Interviewer: What is the target, and where does the binder sit?

Designer: It is an HTH marR-type domain-containing protein. An 80-residue minibinder lies against a mostly helical patch on it. Every structure and outcome here comes from computational prediction, with nothing measured.

Interviewer: The target sequence is: MSRTKARAALLLELEDAMRRSSAQGVLYGQTVANVAGIANSDLECMDILYLEGRVTAGRLAEVTGLTTGAITGVVDRLEKAGLVRRERDEKDRRKVFIAVVPEAIAKLGQFYVPMQQAMEKVFGAYSDEELRLLLRFANEAYKGVLTATEALKGVLDTPPEKRPELKLKKRPRRS

The starting binder, our first parent sequence, is: SLEEVLYYVNQAIDEIVKAAKVKRNYHPDDEEKGAEIRRHLREAEEYVRKAREASGSEGMRGRYLEEAIRMVREEAFGNE

Predicted complex (target, then binder):
């Protein structure tokens, strides 16, 4: 009984901490985009390209939720800025990939120096064994979020008249 | 200081940009351009070291800069 309540309290604390950290990470990214003088969507696409390597415009649209037209605009801006390039697949020359160039990674890296320094101090407080546990957790949590995202997308595939709605309280009319 | 660290980071960025420019027209048989790319990458590595020293004894690791250097080297020369 007491152990079960202690575990539930610990899980709630963990969930709250993860939510706070995730929200702050989003705010940090918005600050980077503002300082770098690019749109948030531009930075989001750069992050995907950095993390996943070269991908198609379709993959970018899938991950970001942006339309193909919006992705084309993002890629055109980034290519004009010299931050990405379009590459044809050697096996299928009709297939075009988008890749970040190395100098783009270097240029954006300056905006993550404060984060890197802060995280070096955080990671420095943990043993290698603890870091391996944190790494395993981070990887499994990522898979859990992907599973939840796919489940939520299943709701969007429901016909509109059957979808759940978020009903927000309407503002009173001005009198 | 953060300002001194960023100065050396920016110098490293300039050298990486120069290496990438040479790489765009680089063919593996072009020994002269190959040497030029390696020279710029060595200069970038030196500036990363200076940035680390400016940040103190442990210093910033320069992960983004080191990754960019690795990518240029790999794209130009493979995993040498």
């Amino acid at each position: 009984m007491s152990r079960t309540k202690a575990r539930a309290a610990l899980l709630l604390e963990l969930e709250d901490a993860m939510r706070r950290s995730s929200a702050q990470g989003v705010l940090y990214g918005q600050t980077v985009a503002n300082v770098a003088g690019i749109a948030n969507s531009d930075l989001e696409c750069m992050d995907i390209l950095y993390l996943e390597g070269r991908v198609t415009a379709g993959r970018l649209a899938e991950v970001t939720g942006l339309t193909t037209g919006a992705i084309t605009g993002v890629v055109d801006r980034l290519e004009k800025a010299g931050l990405v390039r379009r590459e044809r697949d050697e096996k299928d020359r009709r297939k075009v990939f988008i890749a970040v160039v190395p100098e783009a990674i270097a240029k954006l890296g300056q905006f993550y120096v404060p984060m890197q320094q802060a995280m070096e101090k955080v990671f420095g407080a943990y043993s290698d064994e603890e870091l391996r546990l944190l790494l395993r957790f981070a990887n499994e949590a990522y898979k859990g979020v992907l599973t939840a995202t796919e489940a939520l997308k299943g709701v969007l595939d429901t016909p509109p008249e059957k979808r759940p709605e978020l009903k927000l309280k309407k503002r009173p009319r001005r009198s | 200081s953060l300002e001194e660290v960023l100065y050396y980071v920016n110098q490293a960025i300039d050298e990486i940009v120069k290496a990438a420019k040479v790489k765009r027209n680089y063919h593996p048989d072009d020994e002269e351009k190959g040497a030029e790319i390696r020279r710029h990458l060595r200069e970038a590595e030196e500036y990363v070291r200076k940035a680390r020293e400016a940040s103190g004894s442990e210093g910033m690791r320069g992960r983004y800069l080191e990754e960019a250097i690795r990518m240029v080297r790999e794209e130009a020369f493979g995993n040498e």

Binder Ile13 rests against target Ala106, Lys107 and Gln110, and binder Ala68 against Pro102 and Ala106. What does Ile13Glu/Ala68Val do to binding?

Designer: It greatly weakens predicted binding, leaving no reliable pose. Burying a charge or crowding the alanine's space could be responsible.

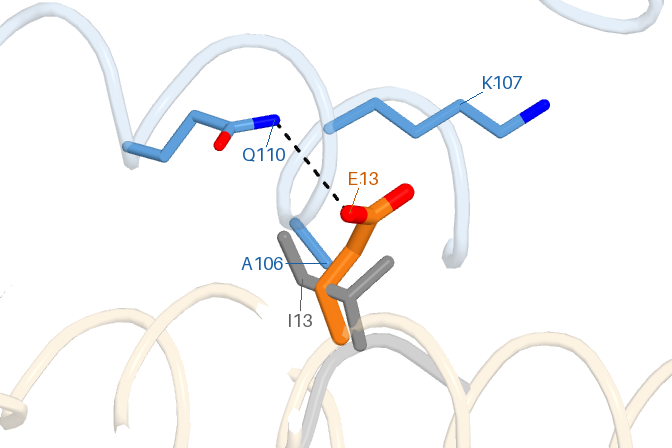
Ile13Glu beside target Ala106, Lys107 and Gln110, with the old side chain gray, the new orange and target residues blue. In every panel, a dashed line is a polar contact in that particular model; the description keeps to bonds found in a majority of the models.

Interviewer: Binder Glu67 grazes target Tyr50, and binder Val72 meets Pro102. Would Glu67Phe/Val72Trp make binding worse or better?

Designer: Far worse, by prediction. The binder's placement becomes uncertain; perhaps the aromatic rings are too bulky.

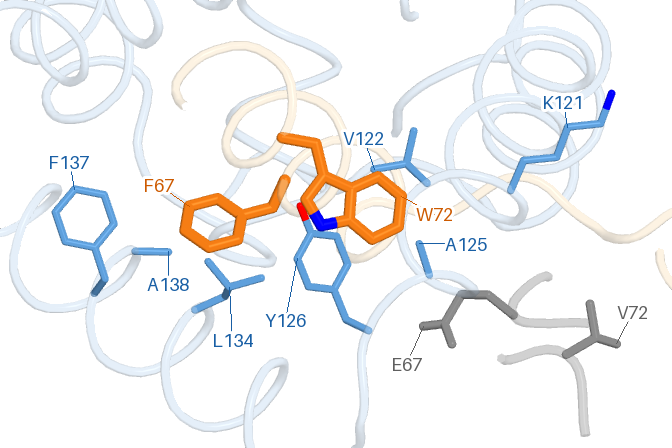
Glu67Phe/Val72Trp laid onto the parent's pose, with target Lys121, Val122, Tyr126 and Phe137.

Interviewer: Binder Leu2 skims target Val113 and Gln117. Does Leu2Lys/Ile13Asn, which also replaces the isoleucine over Ala106, give the target a stronger partner?

Designer: No, a weaker one is predicted, without a dependable pose. Polar asparagine may be a poor substitute for isoleucine's hydrophobic packing.

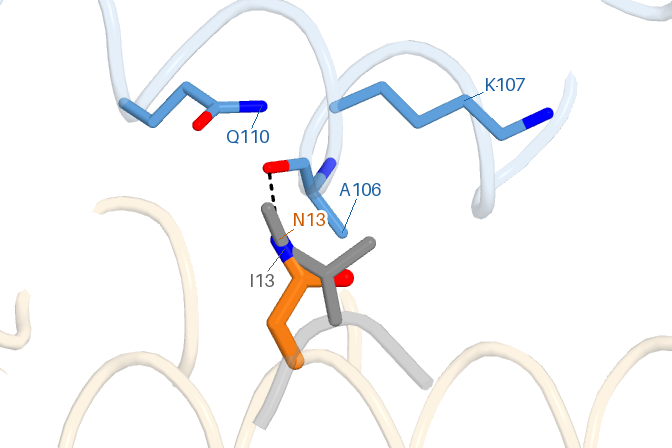
Ile13Asn beside target Ala106, Lys107 and Gln110.

Interviewer: Binder Val5 just reaches target Val113, while binder Met71 covers Pro102 and Ile105. How does Val5Thr/Met71Val affect recognition?

Designer: Predicted recognition suffers. No trustworthy contacts emerge to explain it, though valine suits a helix less well than methionine.

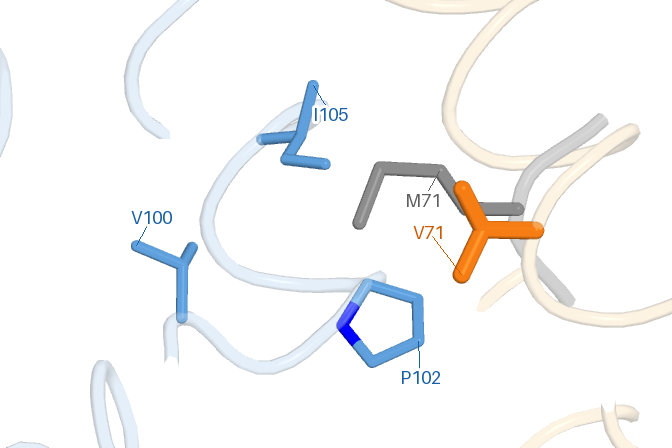
Met71Val beside target Val100, Pro102 and Ile105.

Interviewer: Binder Ile16 leans on target Ala106, and binder Met60 brushes Val113, Gln116 and Glu120. Would Ile16Glu/Met60Glu mature affinity?

Designer: No, computed affinity erodes sharply, and the pose is unresolved. The new acids may lose hydrophobic contact and repel nearby target glutamates.

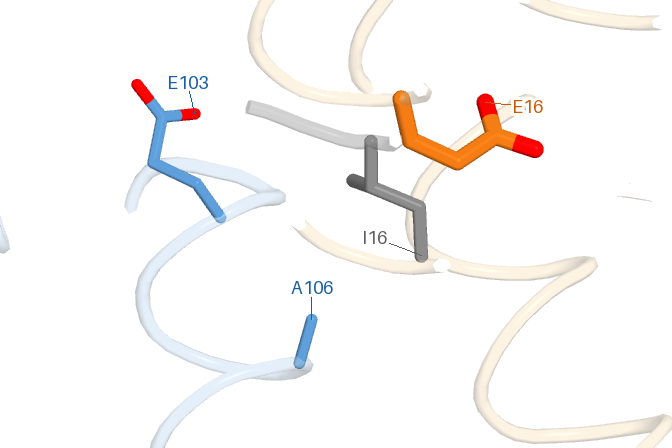
Ile16Glu laid onto the parent's pose, with target Glu103 and Ala106.

Interviewer: Binder Ser55 grazes target Gln117, and binder Tyr64 lies over Gly109 and Tyr112. What does Ser55Leu/Tyr64Gly do?

Designer: Modelled binding weakens greatly, with no convincing placement. Glycine removes the ring and may loosen the binder's third helix. The start remains the parent sequence.

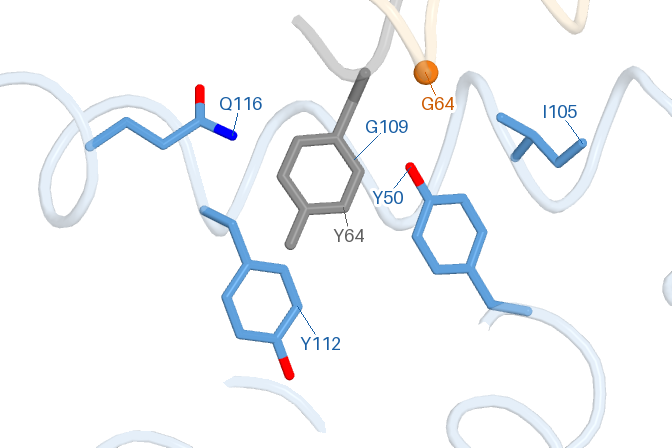
Tyr64Gly beside target Tyr50, Ile105, Gly109 and Tyr112.

Interviewer: Binder loop residue Arg61 has a backbone hydrogen bond with target Glu120, and binder Glu67 hardly reaches Tyr50. Would Arg61Val/Glu67Arg bind worse or better?

Designer: Far better, in the prediction, and this design becomes the parent sequence. Val61 nestles against target Tyr112, Val113 and Gln116, with a backbone hydrogen bond to Gln116. Arg67 contacts target Tyr50 and Ile105 and hydrogen-bonds to Tyr50's backbone. Binder Leu2 and Val5 also close onto target Val113, suggesting a snugger fit overall.

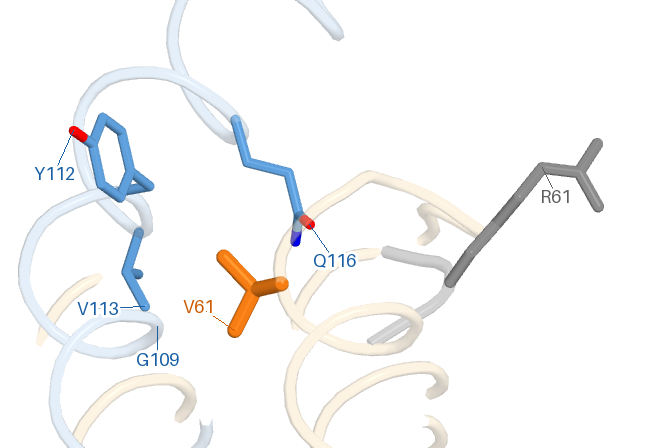
Arg61Val, with the old binder laid onto the new pose, beside target Tyr112, Val113 and Gln116.

Interviewer: Binder Ser55 now skims target Gln116, Gln117 and Glu120, while binder Met71 still covers Pro102 and Ile105. Does Ser55Ala/Met71Glu make a stronger partner?

Designer: No, an equivalent one is expected, so it is not kept. Ala55 stays peripheral. Glu71 loses target Ile105 but retains Pro102, which may suffice.

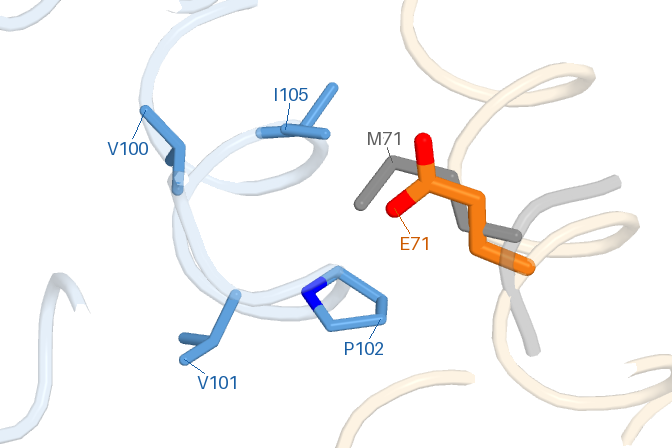
Met71Glu beside target Val100, Pro102 and Ile105.

Interviewer: Binder Arg67 holds target Tyr50 and Ile105, and binder Ala68 sits among Pro102, Ile105 and Ala106. How does Arg67Ile/Ala68Ile affect recognition?

Designer: Modelled recognition suffers. Ile67 still touches target Tyr50 but loses the hydrogen bond and Ile105. Ile68 keeps alanine's neighbours, yet binder Met71 slips off Ile105, possibly through crowding.

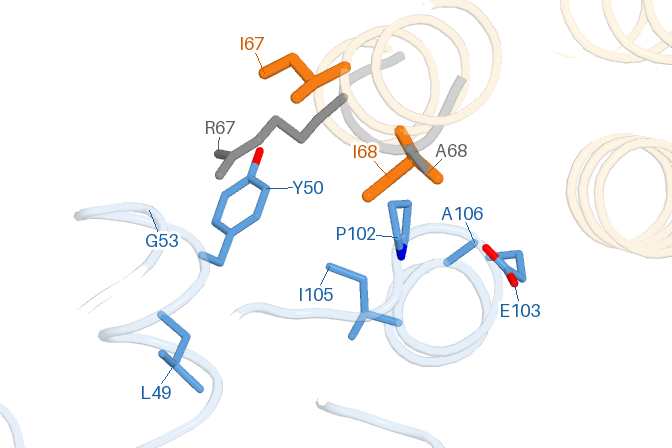
Arg67Ile/Ala68Ile beside target Tyr50, Pro102, Ile105 and Ala106.

Interviewer: Binder Glu75 forms a salt bridge with target Arg85. Would Ala68Val/Glu75Tyr, which also changes that alanine beside Pro102, mature affinity?

Designer: No, predicted affinity falls steeply. Val68 keeps the same neighbours, while Tyr75 scarcely reaches target Arg85. Losing the charge pair is a plausible cause, as is extra bulk at 68.

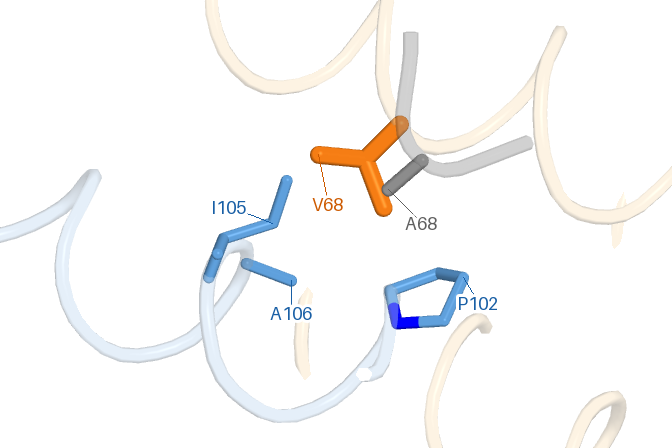
Ala68Val beside target Pro102, Ile105 and Ala106.

Interviewer: Binder Leu2 and Val5 both contact target Val113, and Leu2 also meets Pro114. What does Leu2Pro/Val5Tyr do to binding?

Designer: It strengthens predicted binding and becomes the parent sequence. Pro2 only brushes target Gln117, while Tyr5 keeps Val113 and hydrogen-bonds to Gln116. That bond may help, or proline may suit the start of the helix.

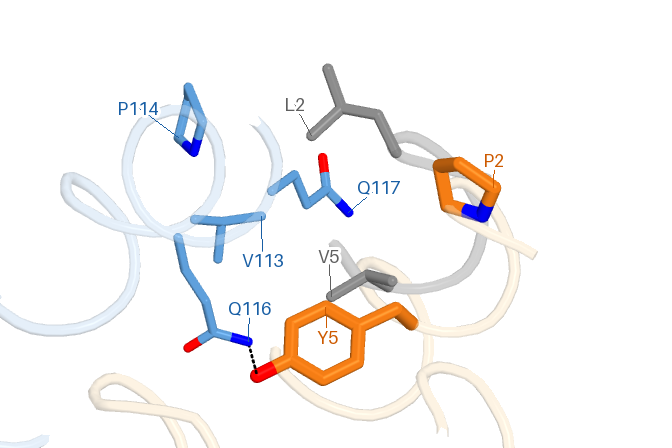
Leu2Pro/Val5Tyr beside target Val113, Pro114, Gln116 and Gln117.

Interviewer: Binder Leu65 rests on target Ala106, and binder Glu75 still pairs with Arg85. Would Leu65Lys/Glu75Tyr bind worse or better?

Designer: Far worse, as computed. Lys65 hydrogen-bonds to target Ala106's backbone, and Tyr75 trades the salt bridge for contact with Pro102. Both Tyr75 designs fare badly, which implicates the lost bridge, though neither isolates it.

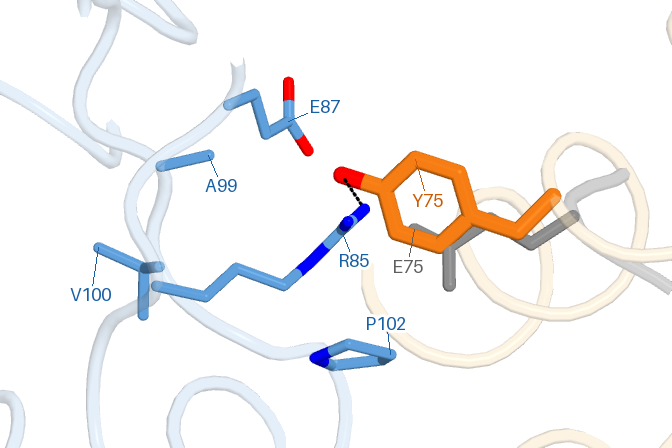
Glu75Tyr beside target Arg85, Glu87 and Pro102.

Interviewer: Binder Tyr64 now spans target Tyr50, Ile105, Leu108 and Gly109, and binder Met71 covers Pro102 and Ile105. Does Tyr64Arg/Met71Gln give a stronger partner?

Designer: No, it is predicted to be equivalent, and the parent sequence stays. Arg64 keeps target Tyr50 and Ile105; Gln71 keeps Pro102 and hydrogen-bonds to Val100's backbone. Long polar side chains can apparently supply enough packing here.

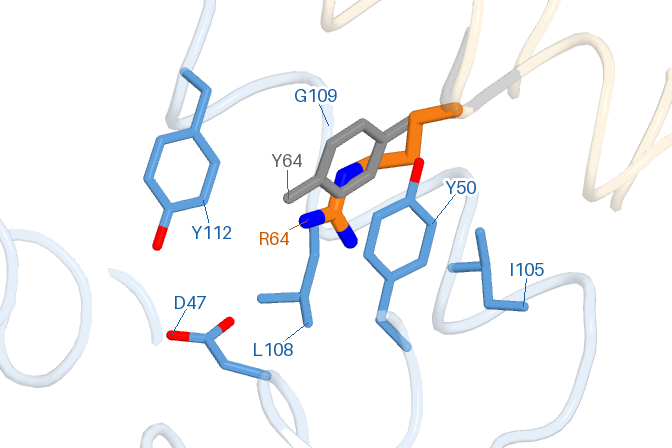
Tyr64Arg beside target Tyr50, Ile105, Leu108 and Gly109.

Interviewer: Binder Val61 fits against target Tyr112, Val113 and Gln116, and binder Val72 against Pro102. How does Val61Leu/Val72Tyr affect recognition?

Designer: Predicted recognition suffers badly, and no credible pose remains. Either larger residue might overfill its space; the earlier tryptophan design also casts suspicion on rings at 72.

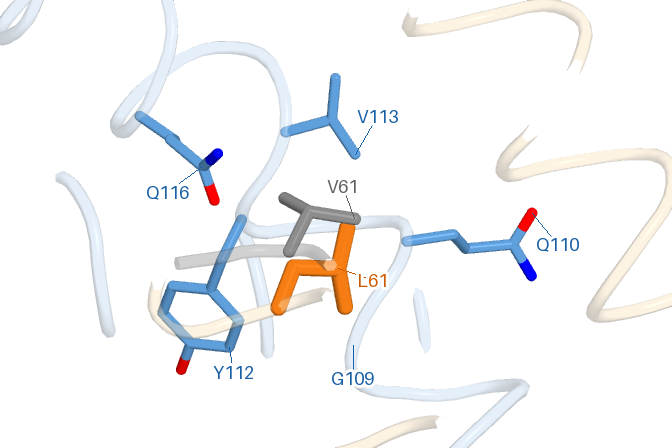
Val61Leu beside target Tyr112, Val113 and Gln116.

Interviewer: Binder Tyr5 engages target Val113 and Gln116, and binder Leu65 touches Ala106. Would Tyr5Val/Leu65Gln mature affinity?

Designer: Yes, predicted affinity improves, making this the parent sequence. The restored Val5 only grazes target Val113 and Gln117, while Gln65 hydrogen-bonds to Ala106's backbone. Binder Met60 shifts from target Tyr112 onto Gln116 and Met119. These gains may outweigh losing the tyrosine's bond.

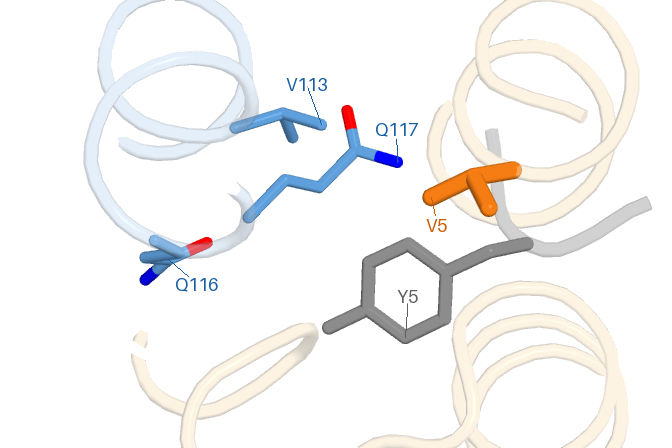
Tyr5Val beside target Val113, Gln116 and Gln117.

Interviewer: Binder Gly56 has no lasting target contact, and binder Glu58 has a backbone hydrogen bond with target Glu120. What does Gly56Gln/Glu58Tyr do?

Designer: Nothing notable; modelled binding holds steady, and neither mutation is kept. Gln56 finds no steady partner and Tyr58 preserves the bond, which presumably depends little on the side chain.

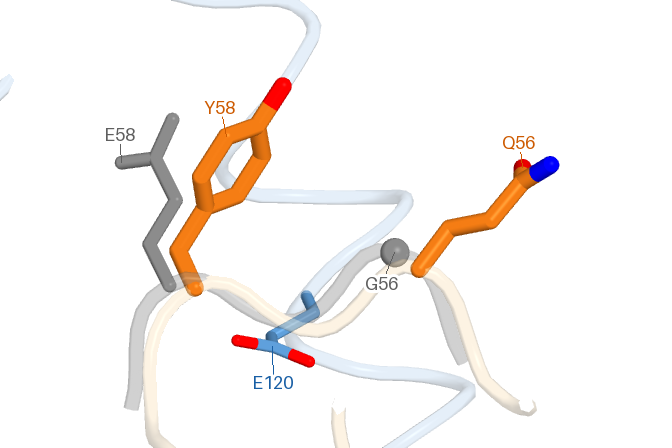
Gly56Gln/Glu58Tyr with target Glu120.

Interviewer: Binder Arg63 skims target Tyr50 and Gln116, while binder Arg67 hydrogen-bonds to Tyr50. Would Arg63Lys/Arg67Glu bind worse or better?

Designer: Neither, by prediction, so the parent sequence stands. Lys63 brushes target Gln116, and Glu67 loses the bond, barely reaching Tyr50. Arg67 thus looks dispensable, hinting that Val61 drove their earlier joint gain.

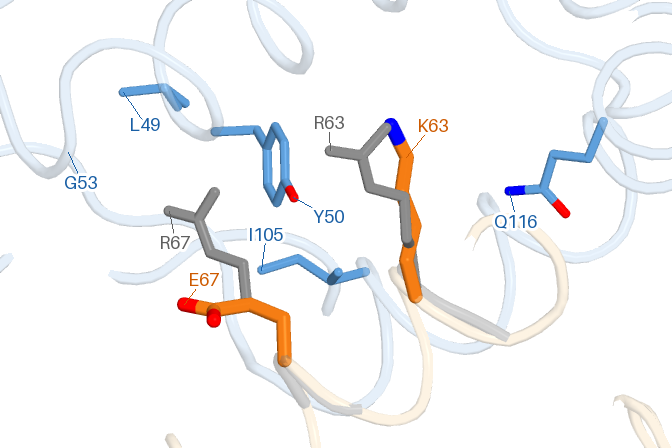
Arg63Lys/Arg67Glu beside target Tyr50, Ile105 and Gln116.

Interviewer: Binder Val5 grazes target Val113 and Gln117, and binder Val9 rests on Val113. Does Val5Leu/Val9Ile give a stronger partner?

Designer: No, the prediction is an equivalent one, which is not kept. Leu5 reaches target Val113 and Gln117 more fully, while Ile9 moves to Gln110. The added bulk seems merely to redistribute contact.

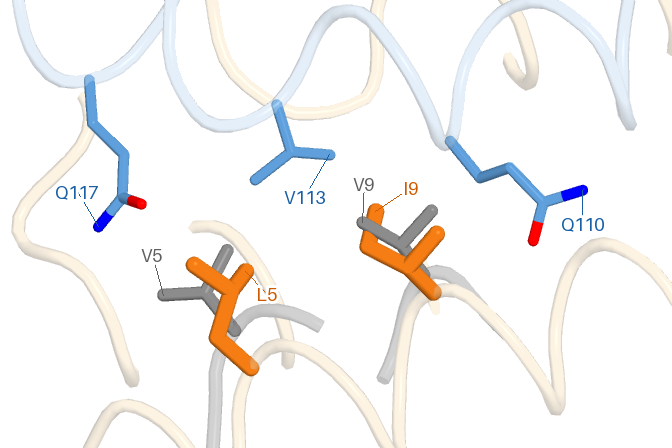
Val5Leu/Val9Ile beside target Gln110, Val113 and Gln117.

Interviewer: Which design is best overall?

Designer: The one carrying Leu2Pro/Arg61Val/Leu65Gln/Glu67Arg, predicted to bind far better than the start, with a confidently modelled interface. Its sequence is: SPEEVLYYVNQAIDEIVKAAKVKRNYHPDDEEKGAEIRRHLREAEEYVRKAREASGSEGMVGRYQERAIRMVREEAFGNE

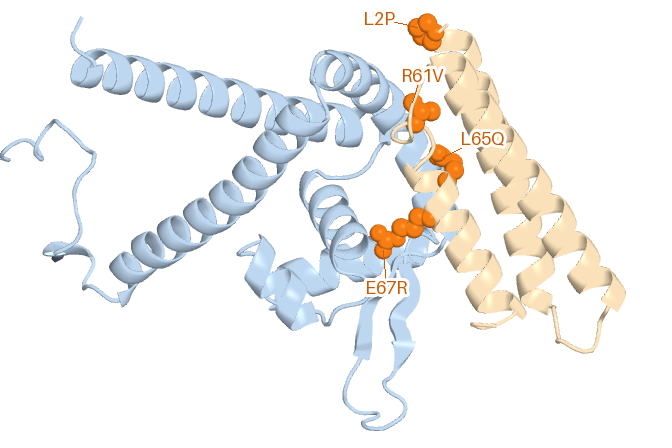
The final complex, target pale blue and binder pale orange, with side chains that differ from the start as orange spheres.

Interviewer: What does this target want from a binder?

Designer: The predictions favor hydrophobic Ile13 and Ile16 against target Ala106, and compact Ala68 and Val72 against target Pro102. Salt bridges flank them, from binder Glu75 to target Arg85 and from binder Arg24, never varied, to target Glu103. In the binder's loop they favor Val61, with Met60 reaching target Met119 and Phe123 and backbone hydrogen bonds to Gln116 and Glu120. Binder Gln65 offers a hydrogen bond to the target's backbone, while positions 64 and 71 tolerate long polar side chains.

Because the mutations come in pairs, individual blame is uncertain. Still, the predictions favor avoiding polar residues at binder positions 13 and 16, glycine at 64, extra bulk at 68 and 72, and loss of the acid at 75.